A nanobody against a Methylococcaceae exosortase system-associated protein

The target was an exosortase system-associated protein of the TIGR04073 family from Methylococcaceae, possibly a single domain of it. Every structure here was computed, and each gain, loss or tie is likewise an estimate rather than a measurement.

Target sequence: MKQFRTLTLATAFALMTLASGAQADSAQKFGRGLAGMTCGVLELPGNIVKETRAKGPIGIPVGLALGVGMIVTRELVGVYEFLTAPFPVPPGFRPILSPEYPWDYFK

Starting nanobody: QVQLQESGGGLVQAGGSLRLSCAASGSSIIGYLLGWYRQAPGKQRELVAVIHLTTGFYADSVKGRFTISRDNAKNTVYLQMDSLRPEDTAVYYCNAEHTLPGDDDYWGQGTQVTVSS

Computed backbone of the complex, before any changes:
Amino acid sequence: MKQFRTLTLATAFALMTLASGAQADSAQKFGRGLAGMTCGVLELPGNIVKETRAKGPIGIPVGLALGVGMIVTRELVGVYEFLTAPFPVPPGFRPILSPEYPWDYFK
Amino acid sequence: QVQLQESGGGLVQAGGSLRLSCAASGSSIIGYLLGWYRQAPGKQRELVAVIHLTTGFYADSVKGRFTISRDNAKNTVYLQMDSLRPEDTAVYYCNAEHTLPGDDDYWGQGTQVTVSS
Repeated sequence: MKQFRTLTLATAFALMTLASGAQADSAQKFGRGLAGMTCGVLELPGNIVKETRAKGPIGIPVGLALGVGMIVTRELVGVYEFLTAPFPVPPGFRPILSPEYPWDYFK
Repeated sequence: QVQLQESGGGLVQAGGSLRLSCAASGSSIIGYLLGWYRQAPGKQRELVAVIHLTTGFYADSVKGRFTISRDNAKNTVYLQMDSLRPEDTAVYYCNAEHTLPGDDDYWGQGTQVTVSS
């Protein structure tokens, strides 16, 4: 009986320590999802900046076209990451979009 | 991942026409912003045209003379060059930029276009 209780406590303790890393990654995915849902409109000026830096003045209309699509994409991915935050999907809790946060376009 | 191969370059007289092709392999072009760039000797590379979905965007120097198009079934992007001028002489490069994650650009090897007067 003492050996079973000790083994049960050690197993529970080991599971709690293993889950700590998953909780941190899950929290990052949750926060990333919220950032995408709340700041997704930044995709428009962000893509304009990105494309203008790469292509010159023609990048303005190109960035506008891409940015409109990316607002929708960022919002949908944000909802996905928010709702699935406890689960490692994709494996390793990896970001789905690049840049990882909508404000990263302006760095 | 995506490999691009240009073709259709060559020598043409001023006022002539030429059609460049850029065949993609390794992945479908559907999720990409596709473009043509050119670099004349002693000059910096400049954007010629870009296509997003079905909409083409053009540099002012080629607007009305060049037409960019794509054929998703053949996984190919085209540049129709009409009313060619000697200043259009350059190496033309195909470019693919992914519109979703993974911001790496892909470039072709280039094809020479020479317009004689």

Residues are numbered sequentially along each chain, not by an antibody scheme. The starting nanobody sat against a largely hydrophobic helical surface. Its CDR1 residue L33 lay on target V62, and framework L47 on target K55 and I58. In CDR2, H52 covered target A65 and L66, while F57 met target I58, P61 and V62. In CDR3, T99 and L100 rested on target L66 and M70 respectively, and E97 formed salt bridges with target K50 and K55, close to the like-charged target E51. Each round was built on and compared with the best design so far, the incumbent.

1. The first substitution, F57P, replaced the CDR2 ring lying across target I58, P61 and V62. Predicted affinity decreased, and the variant had no reliable placement on the target. Proline probably covered too little of this greasy patch, and it may also have strained the backbone.

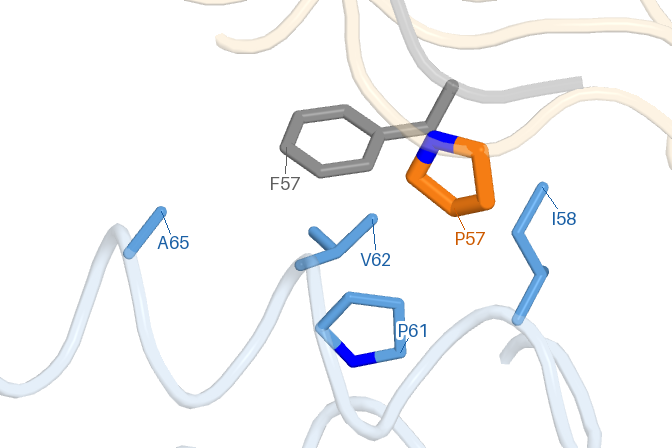
F57P overlaid on the earlier pose by target I58, P61, V62 and A65, with the old side chain gray, the new one orange and target residues blue. Dashes in these pictures mark polar contacts in a single prediction; some don't hold up in repeat predictions, and the text doesn't count them.

2. This round combined L33D, V50T, F57P and Y58R. Binder L33 and F57 had shared target V62, binder V50 had grazed target K55 and V62, and binder Y58 had brushed target I58. The variant came out behind in the prediction, with its position uncertain. F57P had already been costly alone, so the other substitutions could not be judged.

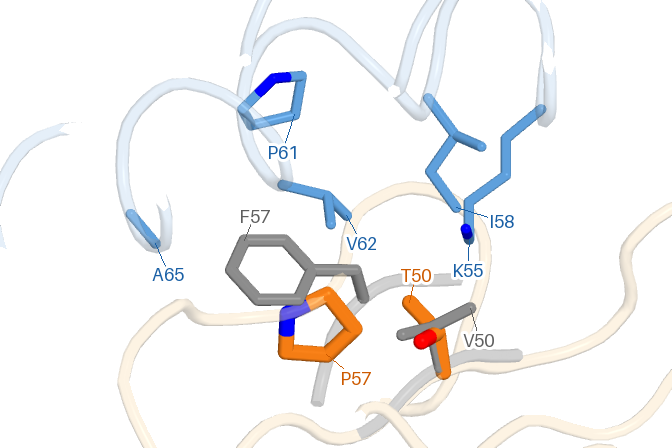
F57P and V50T overlaid on the earlier pose, near target K55, I58, P61 and V62.

3. Next, V50T and F57P were joined by E97I and G102R. In CDR3, E97 had paired with target K50 and K55, and G102 had only skimmed target S98. Predicted affinity decreased, and no dependable pose emerged. Isoleucine could not form salt bridges, a plausible cost, but F57P again confounded the comparison.

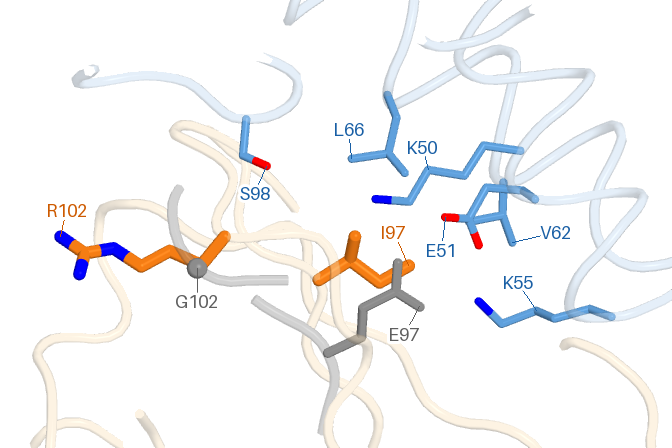
E97I and G102R with target K50, E51, K55 and S98.

4. F57Y added a hydroxyl to the binder ring that touched target I58, P61 and V62. The prediction put it behind the incumbent and left its placement unresolved. A polar tip may have been awkward among these nonpolar residues, although no contacts were available to confirm that.

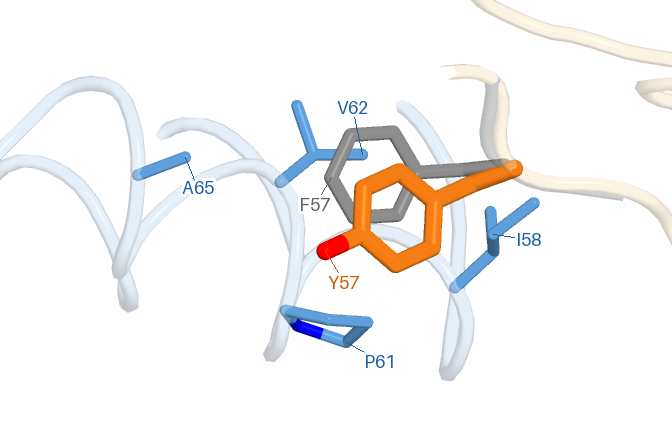
F57Y overlaid on the earlier pose beside target I58, P61, V62 and A65.

5. F57L, T99R and P101L came together. Besides the ring on the target's I58 patch, they replaced a threonine resting on target L66 and a proline just reaching target S98. Predicted affinity decreased, with no trustworthy pose. Losing the flat ring or placing a charge beside target L66 might have been responsible, but neither was tested separately.

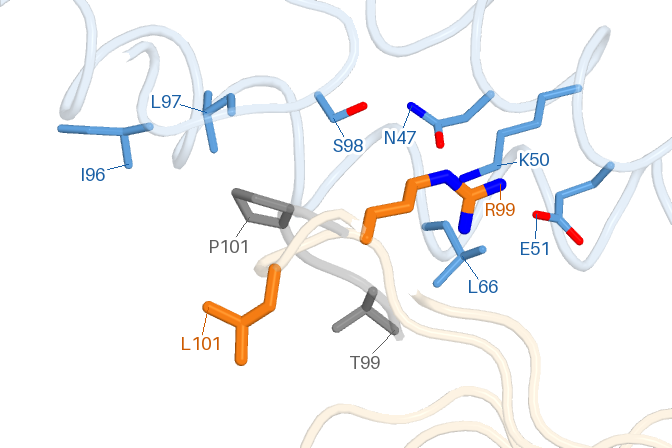
T99R and P101L overlaid on the earlier pose, among target K50, E51, L66, I96, L97 and S98.

6. In L33D, Y58F and G102L, the binder leucine had sat on target V62, while the other residues had lightly touched target I58 and S98 respectively. This combination came out behind in the prediction and could not be placed with confidence. Aspartate was a reasonable suspect, since burying a charge against valine is usually expensive.

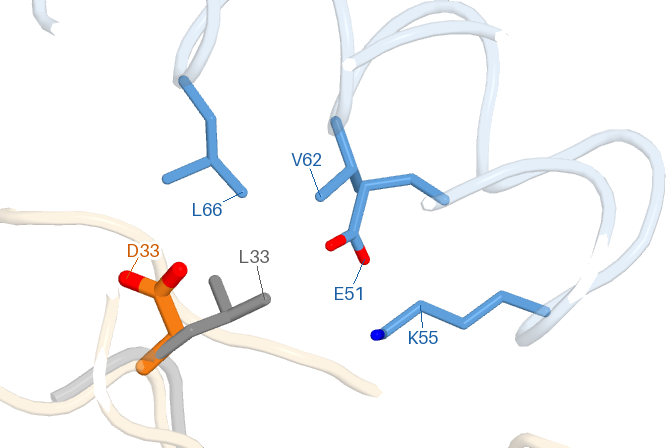
L33D overlaid on the earlier pose, near target E51, K55, V62 and L66.

7. Y58L exchanged a CDR2 tyrosine that made only glancing contact with target I58. Predicted affinity decreased, and the pose became uncertain. So faint a contact did not explain the loss. The aromatic ring may have supported the nanobody's own structure.

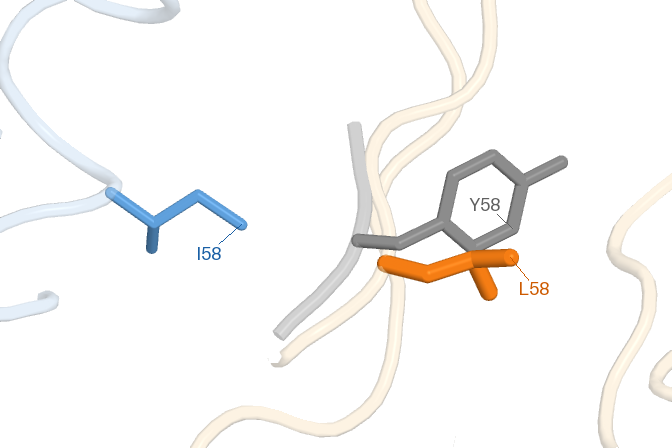
Y58L beside target I58.

8. T99A shortened the CDR3 side chain resting on target L66. Predicted affinity was essentially unchanged, and the starting design remained the incumbent. Alanine only brushed target L66 and M70, which suggested that threonine's hydroxyl and extra bulk had contributed little.

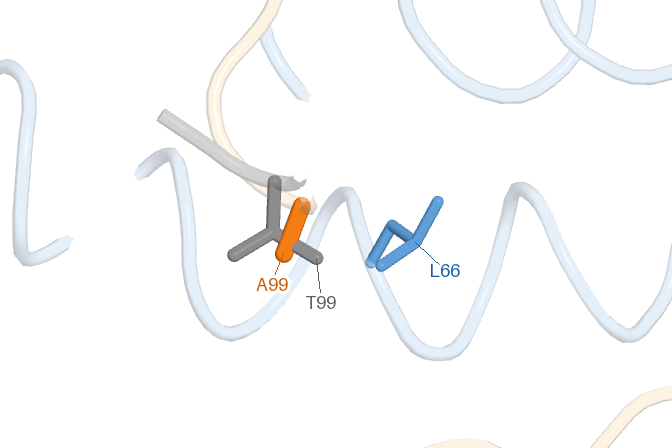
T99A beside target L66.

9. P101R replaced the CDR3 proline that had skimmed target S98. The variant came out far ahead in the prediction and became the incumbent. The arginine hydrogen-bonded to the backbone of target P95, and binder L100 and G102 gained backbone-to-backbone hydrogen bonds with target S98. Arginine's long reach suited an exposed loop backbone, and removing proline may also have let CDR3 settle against that loop.

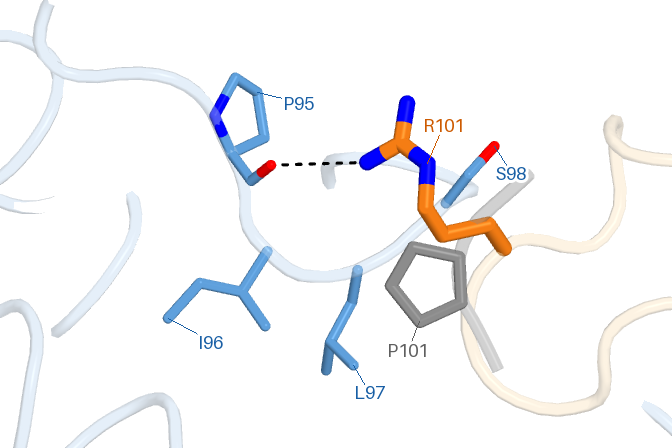
P101R with target P95, I96, L97 and S98.

10. T99I, G102P and D103E altered CDR3 together. T99 had lain on target L66, while the G102 backbone and D103 had hydrogen-bonded to target S98. Predicted affinity increased, and all three were carried forward. I99 stayed on target L66, E103 kept a hydrogen bond to target S98, and P102 traded the backbone bond for nonpolar contact with target K50 and S98. A greasier side chain or a stiffer loop could have helped, but the credit could not be divided.

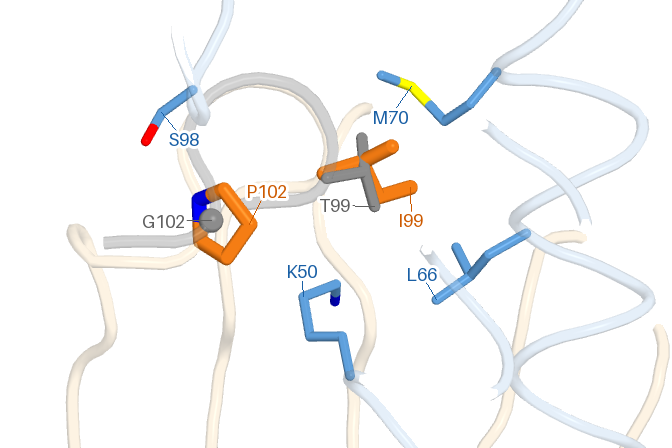
G102P and T99I with target K50, L66, M70 and S98.

11. T55L changed a CDR2 threonine that had no persistent contact with the target. The prediction was about level with the incumbent, so the substitution was not kept. Leucine just reached target A65, apparently too little contact to matter.

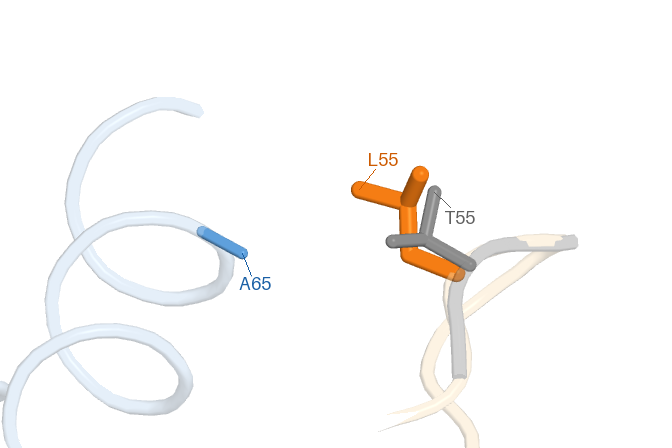
T55L beside target A65.

12. F57T, E97A and R101F replaced the binder's ring on target I58, P61 and V62, its acidic partner for target K50 and K55, and the arginine then lying against target S98. Predicted affinity decreased sharply, and no reliable pose remained. Hydrophobic cover and charge pairing had been removed at once, so the loss may have had several causes.

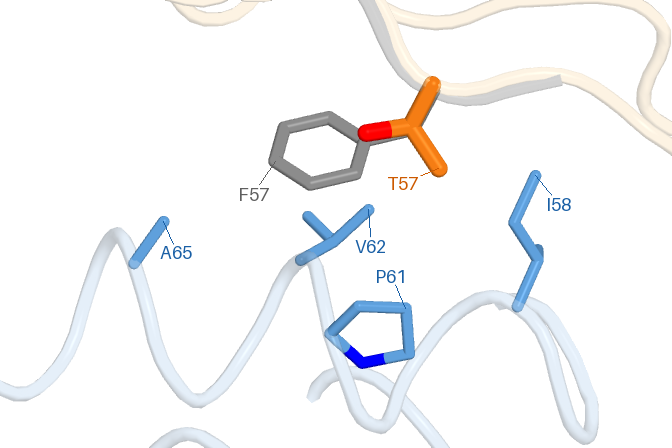
F57T overlaid on the earlier pose beside target I58, P61, V62 and A65.

13. This round tried F57W, Y58F, A59V and R101S. Binder F57 had covered target I58, P61 and V62, binder Y58 and A59 had grazed target I58, and R101 had leaned on target S98. Predicted affinity hardly moved, and the incumbent stayed. W57 spanned target P61, V62 and A65, V59 pressed on target I58, and F58 still brushed it. S101 made only faint contact with target I96 and S98. Gains in CDR2 may have offset the loss of arginine, or serine may have preserved much of the benefit of removing proline.

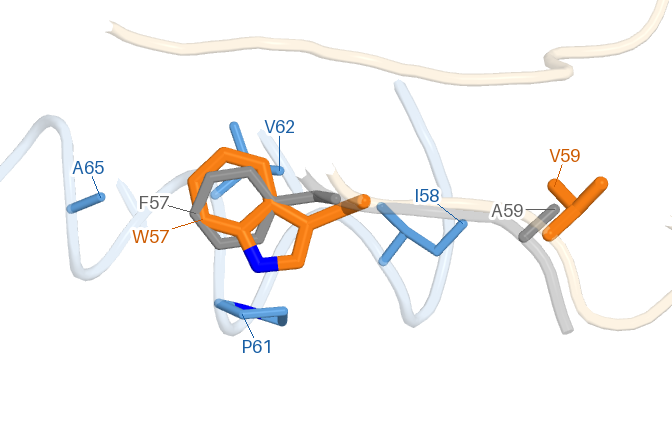
F57W and A59V with target I58, P61, V62 and A65.

14. L33Y, V50F, Y58F and E97K were introduced together. Binder L33 and V50 had rested on target V62, V50 also on target K55, and Y58 had skimmed target I58. E97 had bridged to target K50 and K55. The variant came out far behind in the prediction, without a credible placement. The new lysine probably repelled the target's lysines, and the added rings may have crowded target V62.

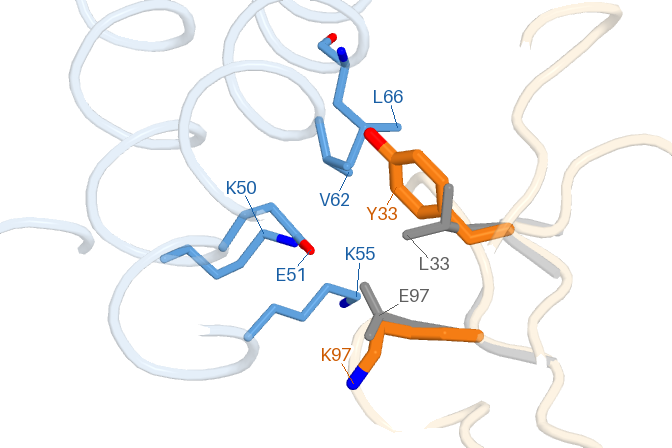
L33Y and E97K overlaid on the earlier pose, near target K50, E51, K55, V62 and L66.

15. F57W was combined with L100P, D104L and D105N. F57 had sat on target I58, P61 and V62, and L100 had touched target M70 and L97 while bonding through its backbone to target S98. Neither aspartate had a lasting contact. Predicted affinity increased, making this the new incumbent. W57 covered target P61, V62 and A65, and P100 kept the backbone bond but gave up leucine's packing. Binder I99 now reached target M70, and R101 lay against target I96. Binder V50 lost its packing on target K55 and V62, E97 lost its bridge to target K55, and L104 and N105 stayed clear of the target. The broader ring, a stiffer CDR3 or reduced negative charge might each have contributed.

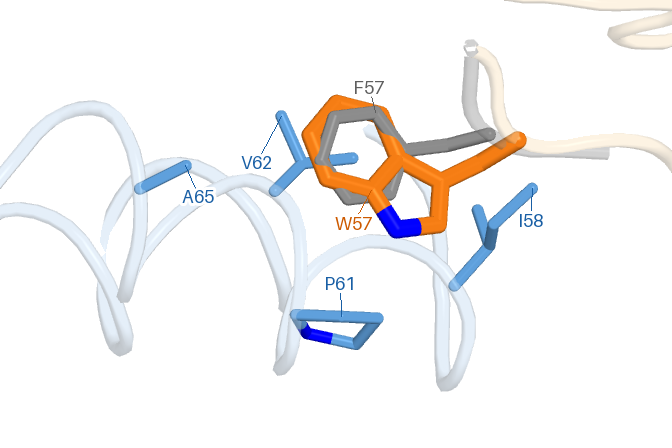
F57W with target I58, P61, V62 and A65.

16. E97T replaced the binder glutamate that paired with target K50 near target E51. Predicted affinity decreased steeply, the pose became unreliable, and the substitution was dropped. Threonine was too short and lacked the charge to replace the salt bridge, which apparently outweighed any repulsion from target E51.

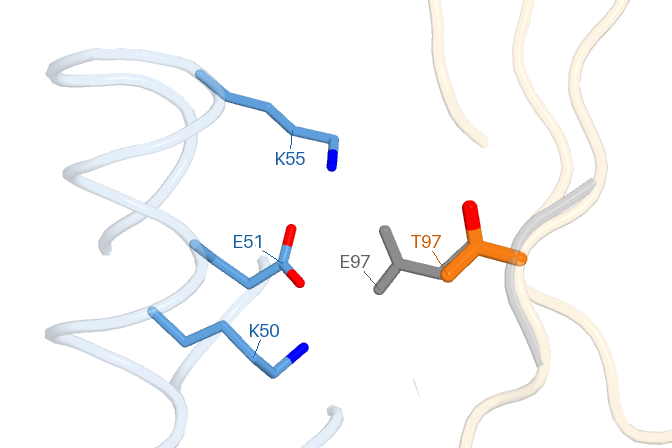
E97T overlaid on the earlier pose, near target K50, E51 and K55.

The best design was the one from round 15, carrying F57W, T99I, L100P, P101R, G102P, D103E, D104L and D105N. It came out far ahead of the start in the prediction, with a confidently modelled interface.

Final nanobody: QVQLQESGGGLVQAGGSLRLSCAASGSSIIGYLLGWYRQAPGKQRELVAVIHLTTGWYADSVKGRFTISRDNAKNTVYLQMDSLRPEDTAVYYCNAEHIPRPELNYWGQGTQVTVSS

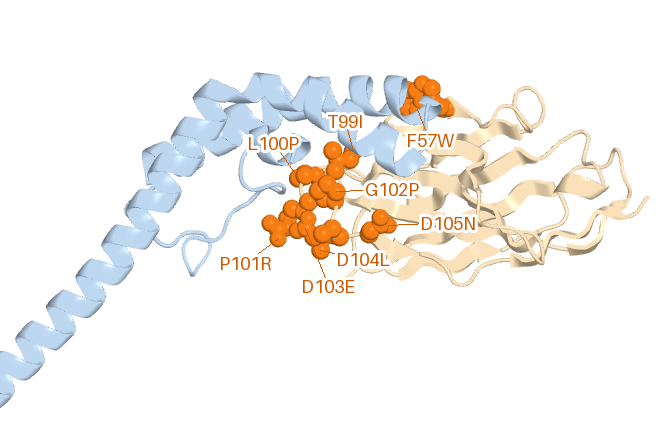
The whole final complex, with the target pale blue, the binder pale orange and the side chains that differ from the start as orange spheres.

On the target's helices, the predictions favored hydrophobic cover from target I58 to M70. The binder supplied it with leucines at 33 and 47, H52, phenylalanine or tryptophan at 57, and isoleucine at 99, although position 99 had also tolerated alanine. They favored an aromatic residue at binder position 58 and glutamate at 97, opposite target K50.

Along the target loop from P95 to S98, the predictions favored hydrogen bonding. Arginine in place of proline at binder position 101 was the only gain traced to a single substitution, and it ended up bonded to the backbone of target P95 and I96. The binder's P100 backbone and E103 held target S98, with P102 nestled alongside.

The clearest things to avoid, by these predictions, were proline or tyrosine at binder position 57, leucine at 58, and loss of the acid at 97. Aspartate or tyrosine at 33 and arginine at 99 appeared only in losing combinations, so the case against them was weaker.